Mutating an antibody Fv against a PilT protein-like target

The target is the PilT protein-like protein from Mesorhizobium: MSEGPNLLLDTCAMIFVANDSPIDPRASREISEAAYDGRLYLSPMSAWEIGIGVAKGRLNLPLAPLDFVDRFIERMSAKLSAVSPAILIASSNLPGPPHGDPMDRILMASARALDMVLVTRDEPILRYGRNGHLRTLAC

The starting Fv, numbered sequentially along each chain, with HC (heavy) and LC (light) distinguishing its residues from the target's, is: VH: QVQLVQSGAEVKKPGASVKVSCKAFGYTFTSSFLHWVRQAPGQGLEWVGWIEPYLGDTNYAQKFQGRVTMTRDTSISTAYMELSRLRSDDTAVYYCARYRIKLTALDIWGQGTMVTVSS VL: DIQMTQSPSSVSASVGDRVTIACRASESINVPLNWYQQRPGKAPQLLIYAASKLQSGVPSRFSGSGSGTDFTLTINSLQPEDFATYYCQQTYSAPLTFGGGTKLEIK

Predicted starting complex, target first:
Amino acid sequence: MSEGPNLLLDTCAMIFVANDSPIDPRASREISEAAYDGRLYLSPMSAWEIGIGVAKGRLNLPLAPLDFVDRFIERMSAKLSAVSPAILIASSNLPGPPHGDPMDRILMASARALDMVLVTRDEPILRYGRNGHLRTLAC
Amino acid sequence: QVQLVQSGAEVKKPGASVKVSCKAFGYTFTSSFLHWVRQAPGQGLEWVGWIEPYLGDTNYAQKFQGRVTMTRDTSISTAYMELSRLRSDDTAVYYCARYRIKLTALDIWGQGTMVTVSS
Amino acid sequence: DIQMTQSPSSVSASVGDRVTIACRASESINVPLNWYQQRPGKAPQLLIYAASKLQSGVPSRFSGSGSGTDFTLTINSLQPEDFATYYCQQTYSAPLTFGGGTKLEIK
């Protein structure tokens, strides 16, 4: 049996994990295993979403945004996924097609290009996964 | 060497069930979707459905809903397709094929399993 | 469901000829259009993915083009091993559907 797949957290999943908020037990187990094995990833776009969420008063964190991200990476042994021009361009031409904002589409394109399972609660993304164009894990 | 190796030919009577296996070699079985496609004698290709081997999720063509079940055993890198309540028009070669998300295509195909349904 | 219509259903040609095969989708599918070759008694093999991208190991005499609804496969300078049946497939949305096939025969 090979190791499990690489997991890419969306921003909300990252925050739930950071805050030890309740998530689906299967997702919790898979995230913990991925972290232990060095298979847990974040997108740089999540750092942007956290930064803007704090700046607009929609997200309240106990740390400055960059410190929050850095601490999460250290705590979970997480890695940053690439956001290449190819991934960004692919986000505009996803099959299906998905309904979603630009950030969701960039995450979906990243997970597709990098062979990752996208961990999320976002129903549009989960619906896209059920179409067979992306692996998703509901958290 | 990447390949998919399927179980041998089956002859069944109408109303029976058949279970076809597909064993993966040379790649990480849980890294890709696996699709099933069939081909009746002298006919074209027809998509049956897919299984995602990591999570076990499936999607079946409407025509097969309620009669097909796709499963897998990750410990032996093997996928299965079971088709029940067989009819004569289920006579076909059944293929498994690896679906690469990056390609949006079926890049490696099994050799096919002939299933014959006759009285 | 997206229906794929291939034409012609068969074509006779000689070694060295240039052949084009058409595939039309019943609605726009953007780019996820694949071409497969199936030799008699064998499993299909991927030739072209994403409408125009050549699969590894496939000879450069094969090429694909098109987007949206109208796609073509072109084989330049036919070889004896190219006499087979060719299928297009859309992978834009489930159910994933194939064209009816084009049988390429020796003249």

All structures and binding outcomes here are computed predictions, not measurements.

Problem. HC S31 only grazes target R135. Is this binder improved by HC S31N?

Solution. It appears not; predicted binding hardly changes, and the starting design stays. HC N31 hydrogen-bonds to R135, and HC L55 meets L137. The bond uses the binder's backbone, so the new side chain may add little.

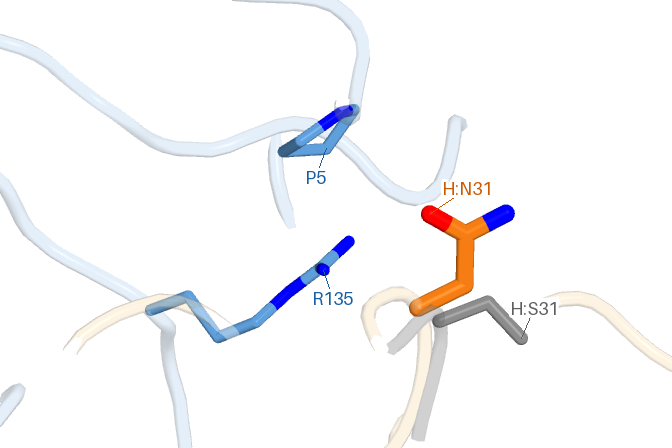
HC S31N beside target P5 and R135, with the old side chain gray, the new one orange and target residues blue. The close-ups each come from a single predicted structure, whose polar contacts are dashed; some don't hold up in repeat predictions, and the text doesn't count them.

Problem. If the same serine were changed by HC S31D instead, would binding remain the same?

Solution. Yes, it is predicted to stay about level, and the serine remains. Aspartate could complement the positive R135, but it too makes only glancing contact.

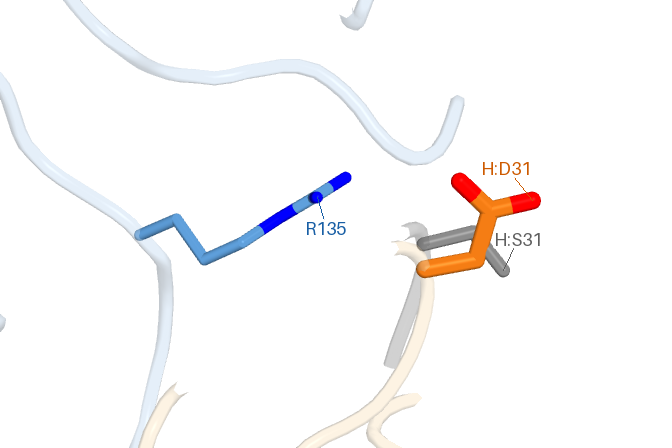
HC S31D beside target R135.

Problem. HC L55 rests against R26 and bonds to it through its backbone, while HC K102 forms a salt bridge with D115. Is binding lost with HC L55G and HC K102W?

Solution. Yes, predicted binding declines, and both are dropped. The glycine has no lasting contact, and the tryptophan trades the salt bridge for contact with A90, R112 and A113. Releasing R26 or accommodating the bulky ring could be responsible.

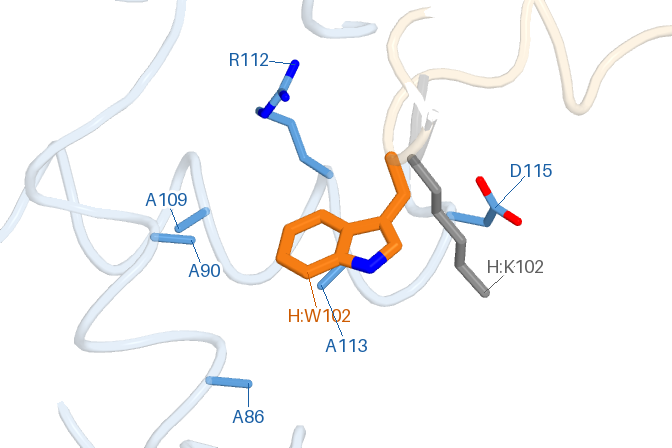
HC K102W among target A90, R112, A113 and D115.

Problem. HC F33 lies against G132, L134 and R135. HC Y54 covers P5, E30 and V117 and hydrogen-bonds to E30. What are HC F33M and HC Y54F likely to do to binding?

Solution. Likely nothing, so this mutant is set aside. Methionine gives up L134, and phenylalanine keeps the packing without the hydrogen bond. New contacts elsewhere, including a salt bridge from HC E52 to R135, may compensate.

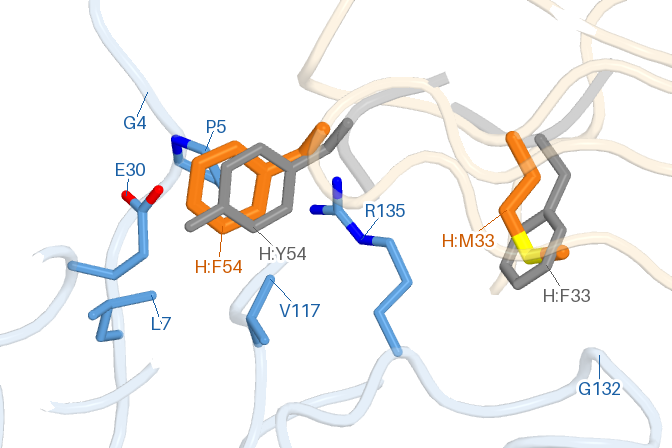
HC Y54F and HC F33M with target P5, E30, V117, G132 and R135.

Problem. HC I101 touches R112 and H133, and HC Y54 still bonds to E30. Is this binder improved by HC Y54F with HC I101L?

Solution. It appears so; predicted binding rises, making this the best design so far. HC F54 adds contact with L7, while HC L101 adds L134, R135 and a backbone hydrogen bond to R112. Nearby, HC E52 pairs with R135, HC T104 bonds to R112, and HC R100 takes over the D115 salt bridge from HC K102. Leucine branches farther from the backbone and may let the loop settle better, though neither mutation is tested alone.

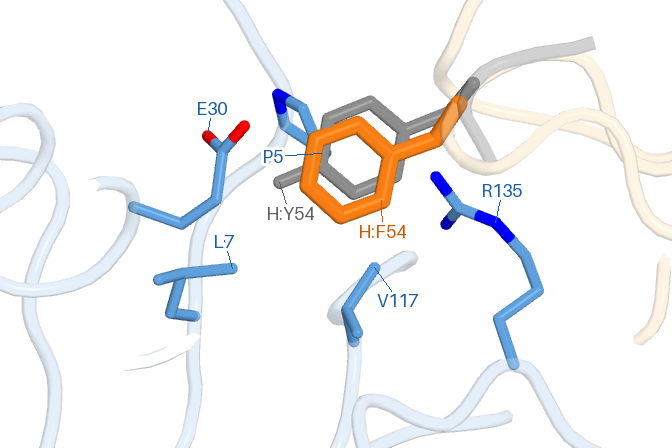
HC Y54F with target P5, L7, E30 and V117.

Problem. LC P32 just brushes P95. If LC P32H were the only difference from the best design so far, would binding remain the same?

Solution. No, it is predicted to increase, and the mutation is carried forward. Histidine lies against P95 and hydrogen-bonds to the backbone of N93. A ring that offers both a flat face and polar nitrogens probably suits this target loop.

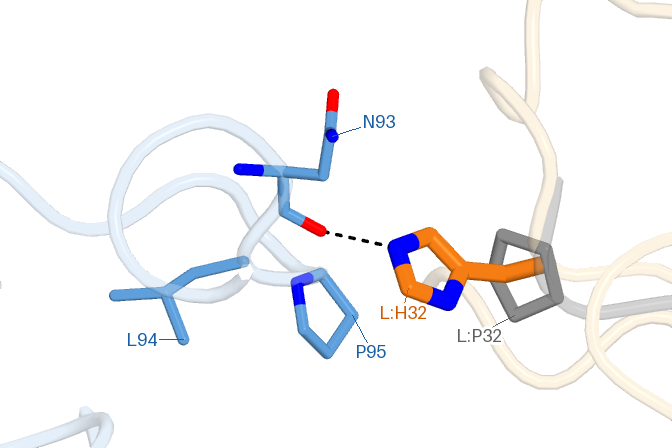
LC P32H beside target N93, L94 and P95.

Problem. HC F54 covers P5, E30 and V117, while HC Y99 scarcely reaches G132. Is binding lost with HC F54Y and HC Y99F?

Solution. No, it is preserved in the prediction, though neither mutation is kept. HC Y54 regains its bond to E30, and HC F99 stays peripheral. Neither hydroxyl seems important, perhaps because water is an equally good partner.

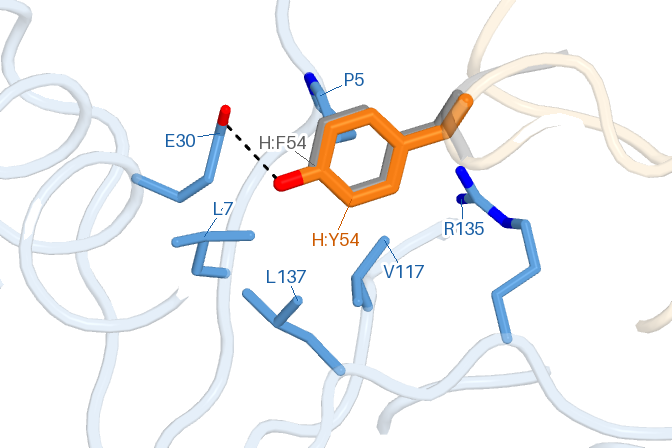
HC F54Y with target P5, E30 and V117.

Problem. Target R135 has a backbone hydrogen bond from HC T30, faint contact with HC S32 and a salt bridge with HC E52. What are HC T30I, HC S32R and HC E52R likely to do to binding?

Solution. Likely diminish it greatly, so all are discarded. HC I30 loses the backbone bond, and HC R52 exchanges the salt bridge for hydrogen bonds to T136 and the L134 backbone. HC R32 pairs with D115 but sits near R135. Crowding positive charge around that arginine is a plausible cause, though the three effects cannot be separated.

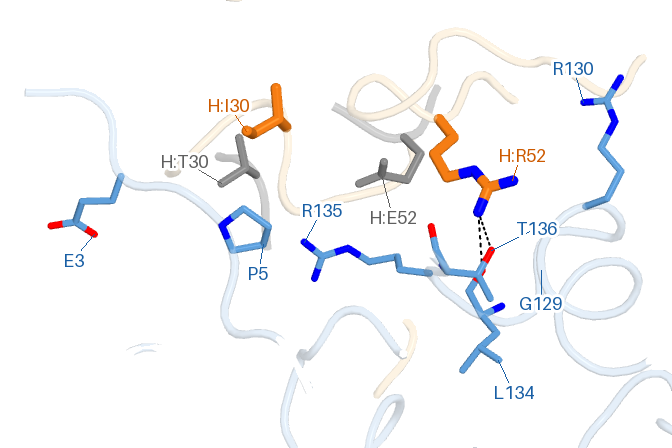
HC E52R and HC T30I with target E3, P5, L134, R135 and T136.

Problem. HC W50 leans on R130 and G132, while HC S32 skims R135 and LC N30 skims N93. Is this binder improved by HC S32E, HC W50N and LC N30S?

Solution. It appears not; predicted binding worsens, and none is kept. LC S30 bonds to N93, but HC N50 loses steady contact, HC E32 approaches the negative D115, and LC Y92 loses its bond to H133. Lost aromatic packing and charge repulsion may both contribute.

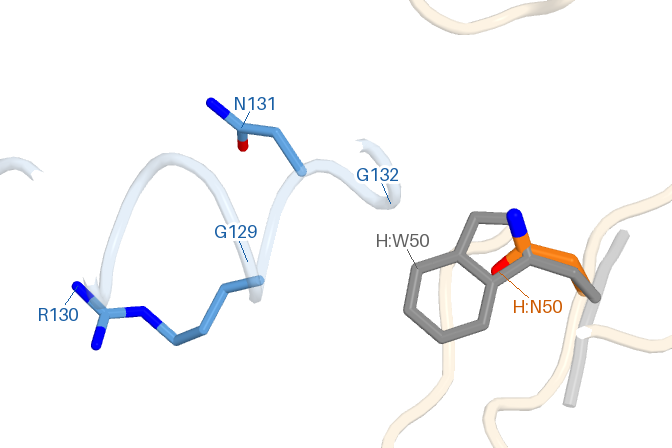
HC W50N beside target R130, N131 and G132.

Problem. HC T104 hydrogen-bonds to R112, and LC T91 lightly touches P95 and H133. If HC T104I and LC T91S were the only differences, would binding remain the same?

Solution. No, it is predicted to fall sharply, so both threonines stay. HC I104 contacts P95 but has no hydroxyl for R112, and HC K102 slips off A113. LC S91 remains marginal. The missing hydrogen bond is a possible explanation, but this pair does not isolate it.

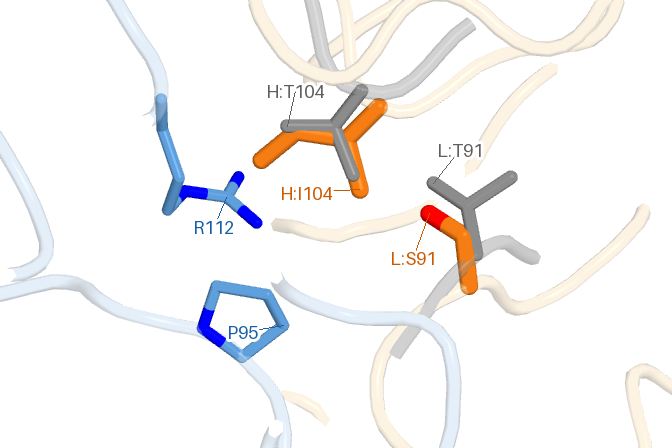
HC T104I and LC T91S with target P95 and R112.

Problem. HC T30 and HC S31 now both bond to R135 through their backbones, and HC F54 covers P5, E30 and V117. Is binding lost with HC T30A, HC S31T and HC F54I?

Solution. Yes, modelled binding declines, and the mutant is dropped. Both bonds to R135 survive, whereas HC I54 leaves the ring's patch and makes a backbone bond to R26. That exchange may be unfavorable, although the other mutations could also matter.

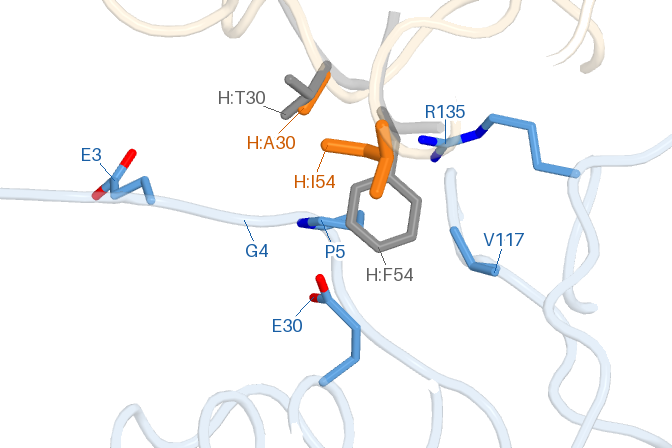
HC F54I and HC T30A with target P5, E30, V117 and R135.

Problem. HC K102 rests on A113, while HC S32 grazes R135 and LC A94 grazes N131. What are HC S32A, HC K102N and LC A94S likely to do to binding?

Solution. Likely nothing, and the best design so far stands. Each replacement keeps the same contacts. The lysine's charge seems dispensable here, as it no longer pairs with D115.

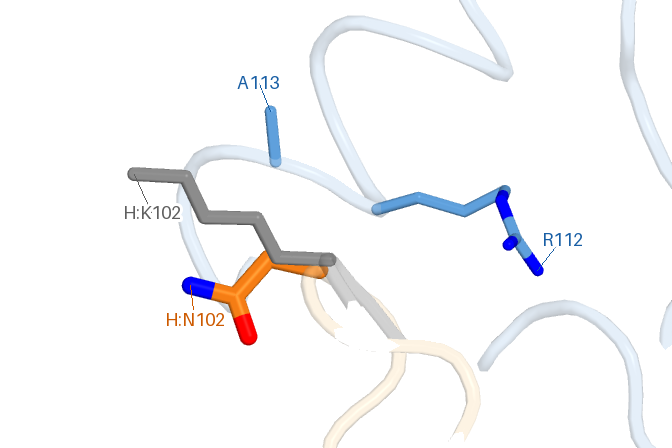
HC K102N beside target R112 and A113.

Problem. LC Y92 lies along P95, G96 and P97, and its backbone bonds to G96 and H133. HC F54 covers the patch around V117, and HC K102 touches A113. Is this binder improved by HC F54N, HC K102I and LC Y92V?

Solution. It appears not; predicted binding is far weaker, and none is retained. LC V92 loses both prolines and the G96 bond. HC N54 keeps P5 and bonds to R26 but leaves E30 and V117, while HC I102 still meets A113. Loosening two patches together may explain the size of the drop.

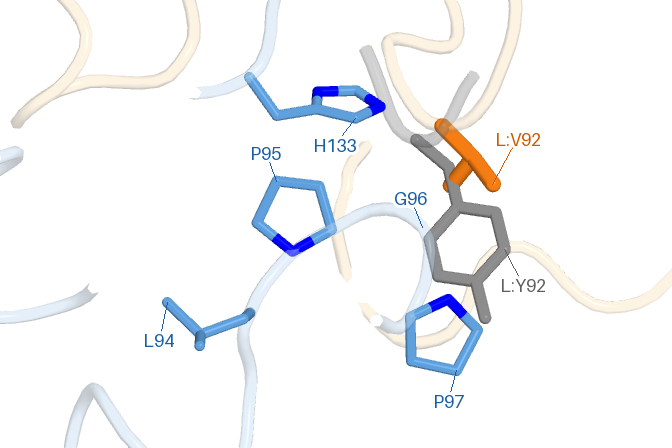
LC Y92V with target P95, G96, P97 and H133.

Problem. HC S31 bonds to R135, HC F54 covers P5, E30 and V117, and LC T91 brushes P95 and H133. With HC S31T, HC F54E and LC T91I, would binding remain the same?

Solution. Yes, it is expected to stay about the same, and nothing is adopted. HC T31 and LC I91 behave like their predecessors. HC E54 gives up the ring's packing and sits near the like-charged E30, but forms a salt bridge with R26. That bridge, and a new bond from HC Y99 to H133, may offset losses here and elsewhere.

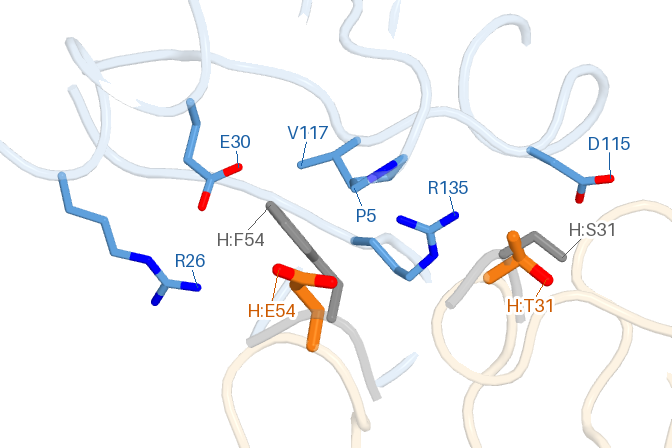
HC F54E and HC S31T with target P5, R26, E30, V117 and R135.

Problem. HC S31 bonds to R135 and HC S32 skims it, while LC Y92 spans P95 to P97. Is binding lost with HC S31N, HC S32H and LC Y92D?

Solution. No, a gain is predicted, and all three are kept. HC N31 retains the R135 bond, and HC H32 just reaches D115. LC D92 loses the prolines, as valine does, but preserves both backbone bonds and adds a side-chain bond to the G96 backbone. Hydrogen bonding may matter more than bulk on this loop, though the credit belongs to the set.

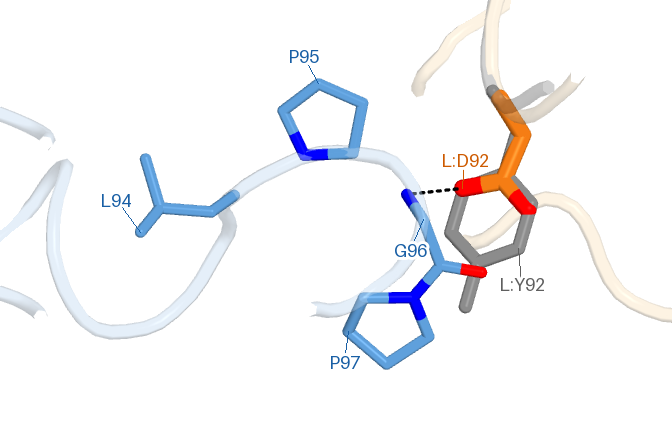
LC Y92D beside target P95, G96 and P97.

The best design overall carries HC S31N, HC S32H, HC Y54F, HC I101L, LC P32H and LC Y92D, and is predicted to bind far better than the start: VH: QVQLVQSGAEVKKPGASVKVSCKAFGYTFTNHFLHWVRQAPGQGLEWVGWIEPFLGDTNYAQKFQGRVTMTRDTSISTAYMELSRLRSDDTAVYYCARYRLKLTALDIWGQGTMVTVSS VL: DIQMTQSPSSVSASVGDRVTIACRASESINVHLNWYQQRPGKAPQLLIYAASKLQSGVPSRFSGSGSGTDFTLTINSLQPEDFATYYCQQTDSAPLTFGGGTKLEIK

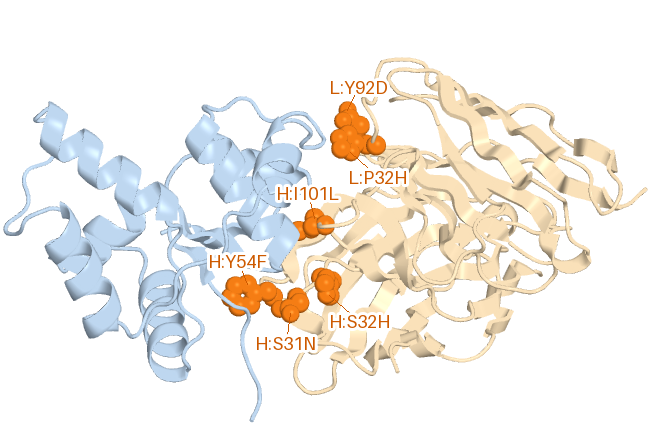
The final complex, with the target pale blue, the binder pale orange and side chains that differ from the start as orange spheres.

What, then, does this target want? Along its N93 to G96 loop, the predictions favor hydrogen bonds to the backbone, from a polar ring at LC 32 and an aspartate at LC 92. Of these, only LC H32 is supported by a single mutation. Around R112 and H133, they favor leucine at HC 101 and a small hydroxyl side chain at HC 104. From R130 to R135, they favor a large aromatic at HC 50, a hydrophobic residue at HC 33, an acid at HC 52 and backbone bonds from HC 30 and HC 31. Phenylalanine or tyrosine suits HC 54, with glutamate tolerated in one combination, and HC 31 accepts several side chains.

The predictions disfavor combinations that put positive charge beside R135 or negative charge beside D115, shrink HC 50 or HC 55, remove the HC 104 hydroxyl, or give up a ring at HC 54 or LC 92 without a new side-chain interaction in return.